Interviewer: The target is the regulatory protein TetR from Hyphomicrobiales: MNKQIKRRRGGPRTFNRDEAIDIAMHLFWRHGYEGVSLNDLTTAIGIAPPSLYAAFGSKAGLYREALDHYSGIPGALFNLEGASTLEDTVSAILRQGADAVTDPAGERGCMVSSGMLQCAEEHAALARVLSERRDMMRETIAQALGRWLNSDRARSLARFLVVVLQGMSVQARDGATREELEDVVQDALLVSLTARKTGTK

The starting design is an 81-residue minibinder: MKSKYSKKELKRFKKLAKFADEDPEKAKKKLLKLLKKEKDPKIFYGIMNIKIGRLGYIVDFKEPKKLLKKVLKNKTFFIPF

Predicted structure:
Amino acid sequence: MNKQIKRRRGGPRTFNRDEAIDIAMHLFWRHGYEGVSLNDLTTAIGIAPPSLYAAFGSKAGLYREALDHYSGIPGALFNLEGASTLEDTVSAILRQGADAVTDPAGERGCMVSSGMLQCAEEHAALARVLSERRDMMRETIAQALGRWLNSDRARSLARFLVVVLQGMSVQARDGATREELEDVVQDALLVSLTARKTGTK
Amino acid sequence: MKSKYSKKELKRFKKLAKFADEDPEKAKKKLLKLLKKEKDPKIFYGIMNIKIGRLGYIVDFKEPKKLLKKVLKNKTFFIPF
């Protein structure tokens, strides 16, 4: 009759909030928002439901904090410092994307690129968060490409690169290796560098 | 996983997120003001991610694009993924 005591002792005063967010991030990243129950979260974190609500407000609140945490991981922020050509820029984006979605230190795929694509209507606000994160990524890529390309070509190439990145995220989740994604990177890089009559600076 | 943000930067983001949860209307104004003056793209993305996650594009979808263009002016060395 003492099984309850250990679980109740894991209340908010004794648990590490940052560790709880990291655990939640990995669960949501692997299984999606709707694929993770409150029971999955409380069990994995080692706290009771009242402690989770007191600390994070709701499952959605914890998801938002998990997304914040995700934004700072190594694979979630590409570094283009030192890219001195269009080729360097596109290569850095594609290769860091392929690395991020196959990184053994993380879960397979990208939490943002593949997140909240389909969900119950009651979760539309979270789906909008992910859609807006993907919009920001595309706009940021377009700005990076603008060093080399006029605005129309930069916009269209940014959409192409986002499509490739999102596709690699799905392929990685389905078991594609980094080596298999390298073929995708090479093909996408070739397509990206092919001059069109009006787009190249 | 280790963060690309410093402990000081992470603490700042946590405070902004908490403020946004507690007072969304004041946070909307504060976050927009911070985004308009931020010159470091890494910090800009951290603040923008909090705004998106807590408040969304409250004004309209064109405002985030304008802010990105201002802060990134030939200095886009980081891409959020």

Where do they meet?

Designer: Along a largely helical face of the target. The binder's N-terminal loop lies by target Trp29 and Gly72, its third and fourth helices cover Arg64, Asp68 and the stretch from Val129 to Gln143, and its C-terminal strand pairs with target Phe78 and Leu80. All structures and binding effects here are predictions from computer models, not measurements.

Interviewer: Each variant is built on, and compared with, the best design so far, the parent. Binder Lys42, in the third helix, rests against target Leu77. Assume Lys42 to Ser were introduced. Is binding predicted to drop?

Designer: Yes, sharply, and the binder has no reliable modelled placement. Serine is probably too short to cover Leu77 as lysine's hydrocarbon stem does.

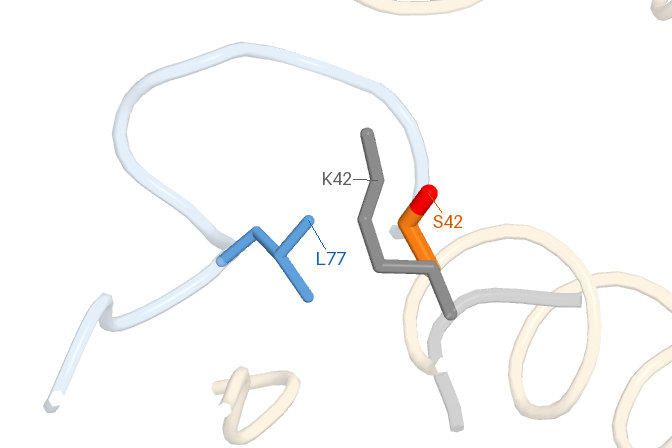
Lys42 to Ser beside target Leu77, with the old side chain gray, the new one orange and target residues blue. Dashes in these pictures mark polar contacts in a single prediction; the text goes by what most predictions agree on, which may be fewer bonds.

Interviewer: Next come binder Lys51 to Tyr and Gly56 to Val. Helical Lys51 has no steady partner, and Gly56, in a loop, grazes target Glu132. What is the predicted consequence for binding?

Designer: Improvement. This becomes the parent. Val56 settles against target Arg128 and Val129, while Tyr51 finds no lasting contact. Valine plausibly adds nonpolar packing where glycine offers no side chain, but the pair shares the credit.

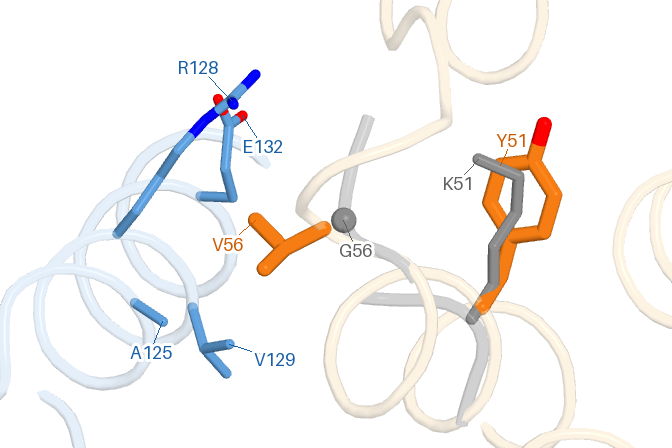
Gly56 to Val and Lys51 to Tyr, with target Ala125, Arg128, Val129 and Glu132.

Interviewer: Binder Leu68, in the fourth helix, leans on target Glu139. In which direction does Leu68 to Lys push predicted binding?

Designer: Downward, so the parent stays. Lysine only brushes target Glu132, Asp135, Met136 and Glu139. Despite those acids, snug packing seems more useful here than positive charge.

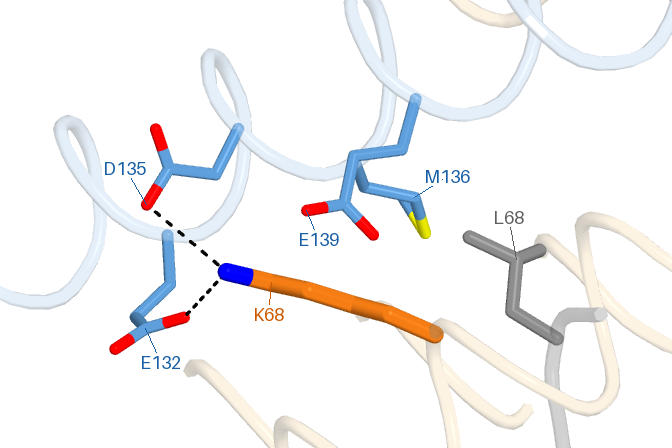
Leu68 to Lys near target Glu132, Asp135, Met136 and Glu139, with the old binder laid onto the new pose.

Interviewer: Binder Tyr5 touches target Gly72. Binder Arg54, in the third helix, lies along target Arg64 and forms a salt bridge with Asp68. What is the expected affinity change for Tyr5 to Leu with Arg54 to Thr?

Designer: A large decrease, with no dependable docking. Threonine cannot make that salt bridge and leucine lacks tyrosine's flat ring, so either change could be responsible.

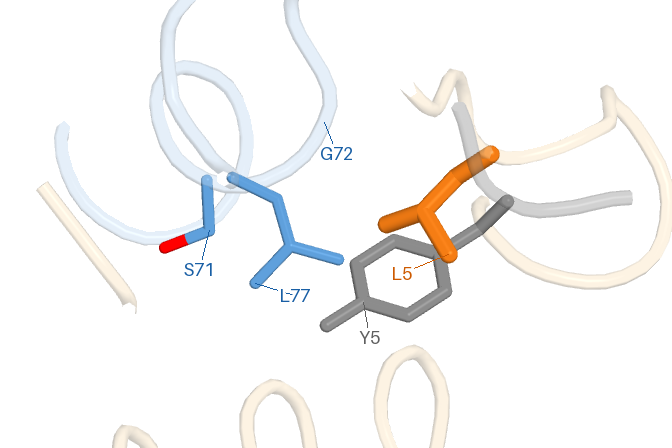
Tyr5 to Leu beside target Ser71, Gly72 and Leu77.

Interviewer: Binder Ala17, in the first helix, grazes target Asp68, and Val56 meets target Arg128 and Val129. Suppose we make Ala17 to Val and Val56 to Asp. Is binding predicted to drop?

Designer: Yes, it is. Val17 still just grazes Asp68. Asp56 gains a salt bridge to target Arg64 but leaves Arg128, and binder Ile52 slips off Val129. Charge may suit this nonpolar spot poorly, though the changes aren't separated.

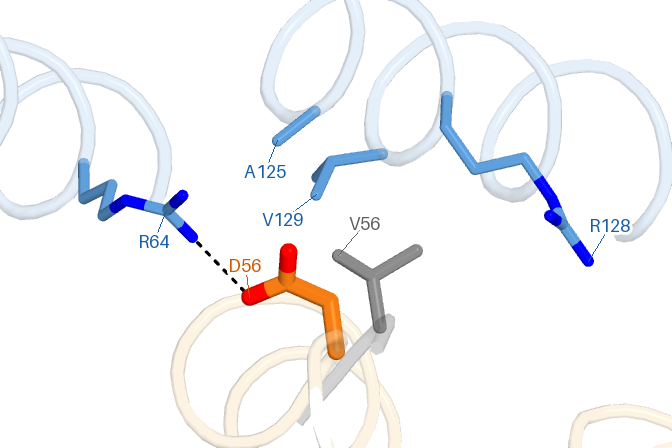
Val56 to Asp among target Arg64, Ala125, Arg128 and Val129.

Interviewer: Take binder Arg54 to Lys alone, at the position touching target Arg64 and Asp68. A verdict on the predicted effect?

Designer: Decline. Lysine keeps the charge but holds neither partner, and binder Ile52 loses target Arg133. Arginine's reach and its broad, hydrogen-bonding tip probably matter here.

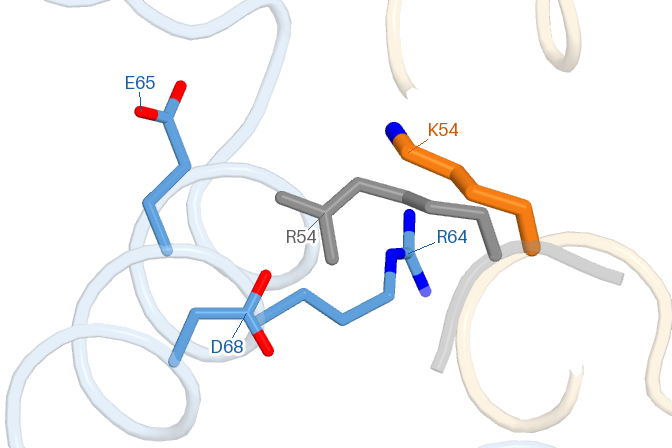
Arg54 to Lys near target Arg64, Glu65 and Asp68.

Interviewer: Binder Asn49 hydrogen-bonds to target Ser71 and Arg133, and binder Phe78, in the strand, contacts target Asn79 and Glu81. Which way do Asn49 to Met and Phe78 to Ile move predicted binding?

Designer: Nowhere much, so neither is kept. Met49 gives up the hydrogen bonds but still touches Arg133, and Ile78 shifts to target Leu77. Binder Tyr57 and Ile79 also gain contacts, so gains may offset losses.

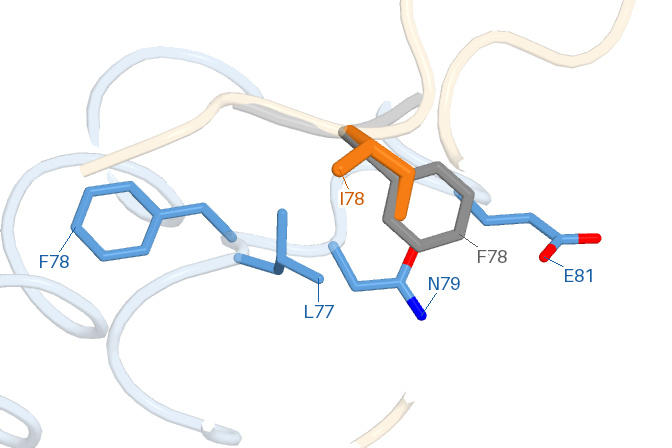
Phe78 to Ile beside target Leu77, Phe78, Asn79 and Glu81.

Interviewer: Binder Leu68 sits against target Glu139, and binder Pro80 against target Thr140. What affinity change is expected from Leu68 to Arg with Pro80 to Ile?

Designer: A decrease. Arg68 forms a salt bridge with Glu139, and Ile80 turns to target Leu77. Meanwhile binder Ile79 loses target Phe78, and binder Phe81 loses Ala100 and Val101. Loosened packing at the tail may outweigh the new charge pair.

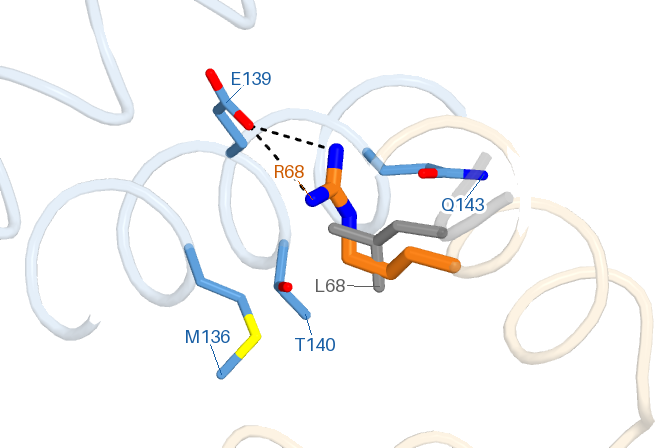
Leu68 to Arg near target Met136, Glu139, Thr140 and Gln143.

Interviewer: Binder Arg54 pairs with target Asp68, and Lys65, in the fourth helix, with target Asp135. With Arg54 to Lys and Lys65 to His, is binding predicted to drop?

Designer: Yes, steeply. Lys54 again has no steady partner, and His65 touches Asp135 without a salt bridge. The fall exceeds that for Lys54 alone, suggesting that the shorter, mostly neutral histidine adds a cost.

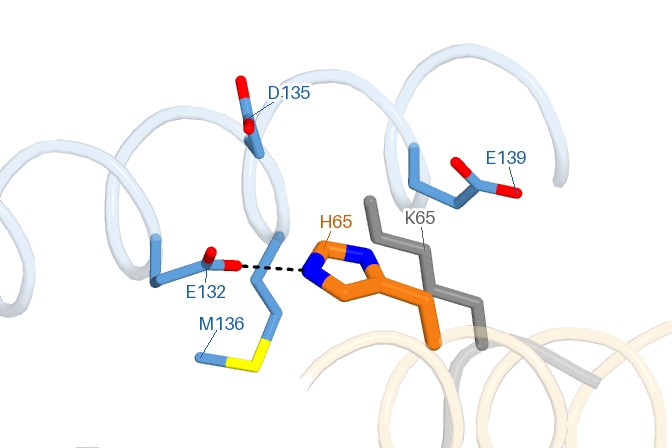
Lys65 to His near target Glu132, Asp135, Met136 and Glu139.

Interviewer: Now binder Arg54 to Asn, at the Asp68 salt bridge, with Phe81 to Glu. That last residue fills a target pocket including Phe78, Ala100, Val101, Met137 and Leu165. The predicted consequence?

Designer: Decline, and a severe one, with no trustworthy placement. Removing a salt bridge and offering a charge to an oily pocket could both contribute.

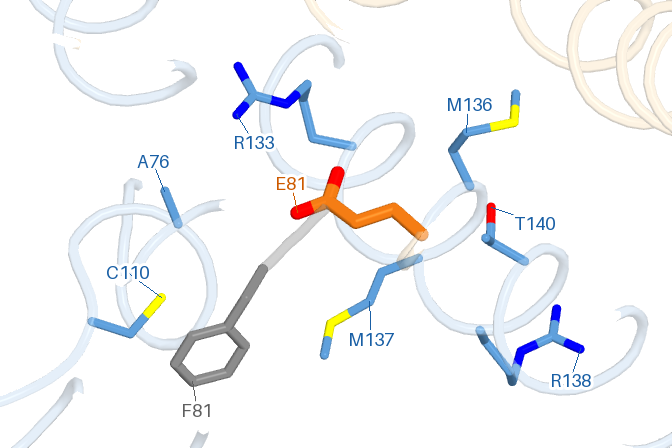
Phe81 to Glu near target Ala76, Cys110 and Met137, with the variant laid onto the earlier design's pose.

Interviewer: Binder Met1 lies against target Trp29, Ile73, Ala105 and Gly106. Where does Met1 to Leu send predicted binding?

Designer: It stays about level, and the parent stands. Leucine keeps all those partners except Gly106, so it seems an adequate nonpolar substitute.

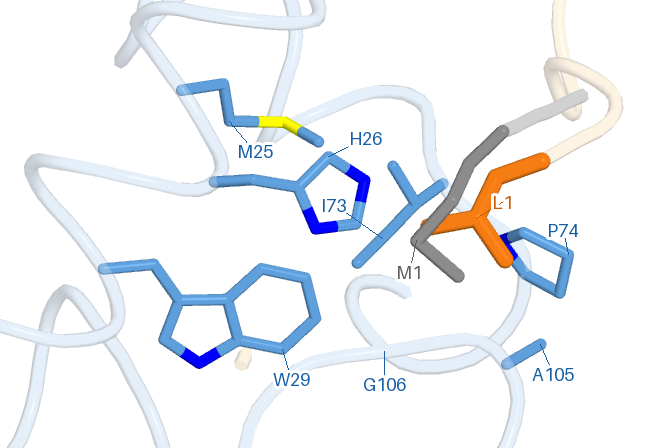
Met1 to Leu near target Trp29, Ile73, Ala105 and Gly106.

Interviewer: Binder Tyr57, in a loop, touches target Ala125. What is the expected affinity change for Tyr57 to His?

Designer: None to speak of, so it isn't adopted. Histidine keeps the contact, and a smaller ring appears sufficient.

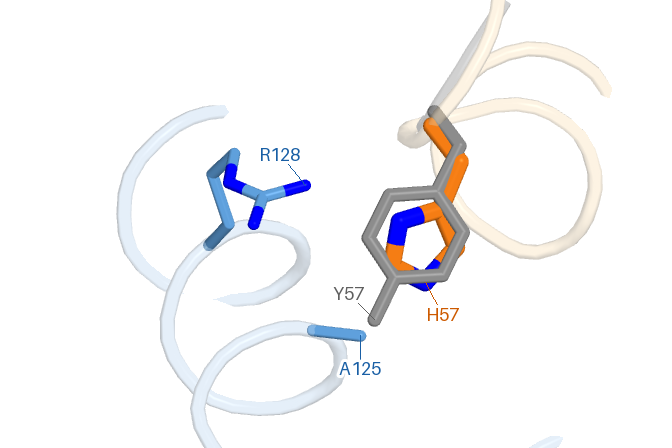
Tyr57 to His beside target Ala125 and Arg128.

Interviewer: Binder Met1 covers the target's Trp29 patch, and the backbone of binder Gly53 hydrogen-bonds to target Arg64. Assume Met1 to Ser and Gly53 to Glu. Is binding predicted to drop?

Designer: No, it's predicted to stay about level, leaving the same parent. Ser1 abandons the patch and only skims target Asp22. Glu53 touches target Arg64, Leu67 and Val129 and makes a salt bridge to Arg133, but sits near the like-charged Asp68. These effects may cancel, or Met1 may contribute little.

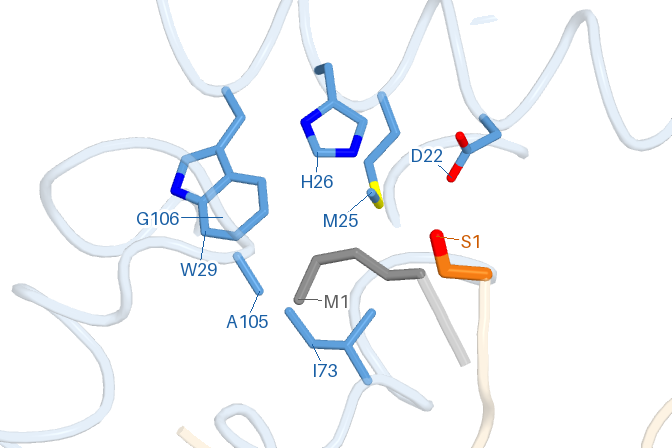
Met1 to Ser, with target Asp22, Trp29, Ile73 and Ala105.

Interviewer: Binder Lys4 shares a backbone hydrogen bond with target Gly72, touches Pro74 and Leu77, and bonds to Leu77's backbone. What is predicted for Lys4 to Phe?

Designer: Improvement. This is the new parent. Phenylalanine keeps the Gly72 bond and spreads over target Ser71, Gly72, Ile73 and Leu77. Its ring probably covers this uncharged surface better than a flexible lysine.

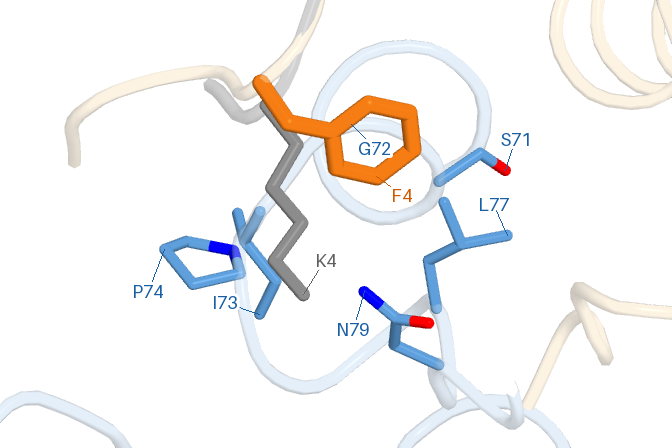
Lys4 to Phe against target Ser71, Gly72, Ile73, Pro74 and Leu77.

Interviewer: Binder Lys42 contacts target Leu77, and Arg54 holds target Arg64 and Asp68. In which direction do Lys42 to Arg and Arg54 to Ser push predicted binding?

Designer: Downward. Arg42 still reaches Leu77, whereas Ser54 scarcely meets Arg64 and makes no salt bridge. Position 54 is the likelier cause, given the result with lysine alone there.

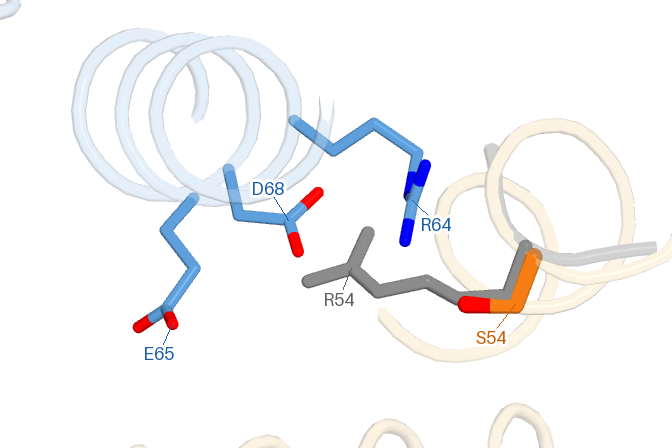
Arg54 to Ser near target Arg64, Glu65 and Asp68.

Interviewer: Binder Phe4 covers target Ser71 to Ile73 and Leu77, and Phe81 occupies the pocket. What affinity change is expected for Phe4 to Val with Phe81 to Glu?

Designer: A decrease. Both backbone hydrogen bonds survive, but Val4 touches only Gly72, and Glu81 keeps just target Ala76, Phe78 and Cys110. Lost aromatic packing is the probable reason, though I can't divide it between the sites.

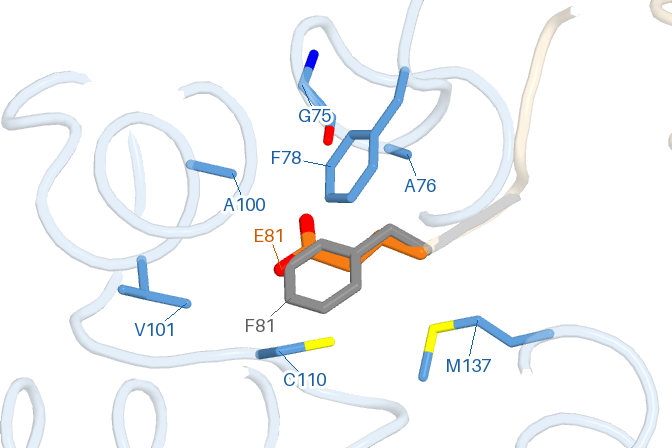
Phe81 to Glu among target Ala76, Phe78, Ala100, Val101, Cys110 and Met137.

Interviewer: Binder Tyr57 touches target Ala125. Binder Phe77 bonds through its backbone to target Leu80 and rests on Glu81. Given Tyr57 to Phe and Phe77 to Leu, is binding predicted to drop?

Designer: No, it should hold roughly steady, and neither is kept. All those contacts persist, so the hydroxyl at 57 and the ring at 77 look dispensable.

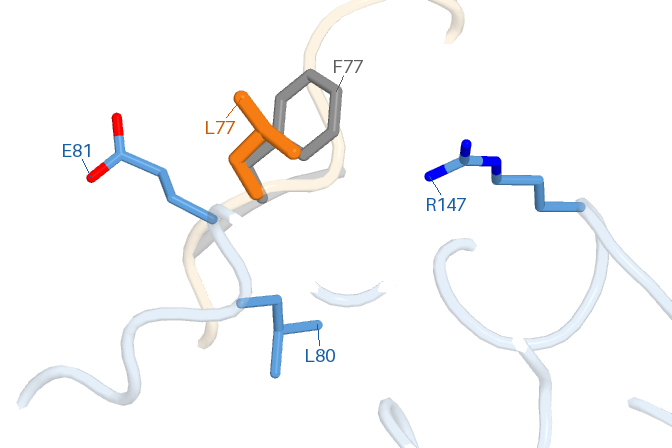
Phe77 to Leu beside target Leu80, Glu81 and Arg147.

Interviewer: Which design comes out best overall?

Designer: The one carrying Lys4 to Phe, Lys51 to Tyr and Gly56 to Val. It is predicted to bind far better than the start, with a confidently modelled interface: MKSFYSKKELKRFKKLAKFADEDPEKAKKKLLKLLKKEKDPKIFYGIMNIYIGRLVYIVDFKEPKKLLKKVLKNKTFFIPF

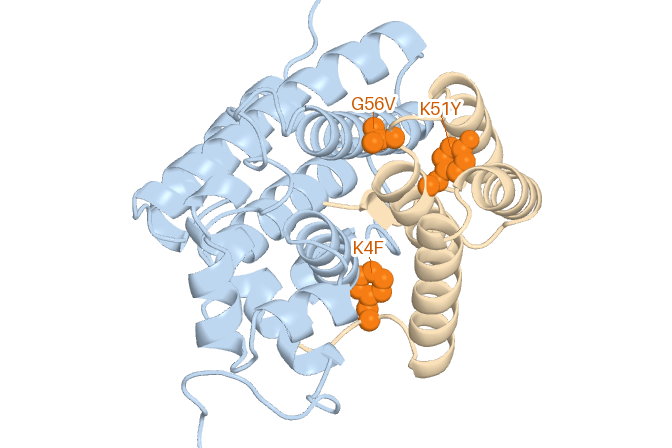
The final complex, with the target pale blue, the binder pale orange and the side chains that differ from the start as orange spheres.

Interviewer: So what does this target want from a binder?

Designer: The predictions favor an aromatic ring at binder position 4, over target Ser71 to Ile73 and Leu77, and a long side chain at 42, also against Leu77. They favor arginine at 54 for target Asp68, lysine at 65 for Asp135, and leucine at 68 against Glu139. On evidence from paired changes only, they favor valine at 56 by target Val129, and phenylalanine at 81 in the nonpolar pocket, ending a strand that pairs with the target's backbone. Binder positions 1, 57 and 77 look tolerant.

They argue against shrinking 42 to serine, replacing Arg54 even with lysine, and putting charge at 56, 68 or 81. A new salt bridge does not appear to repay lost packing.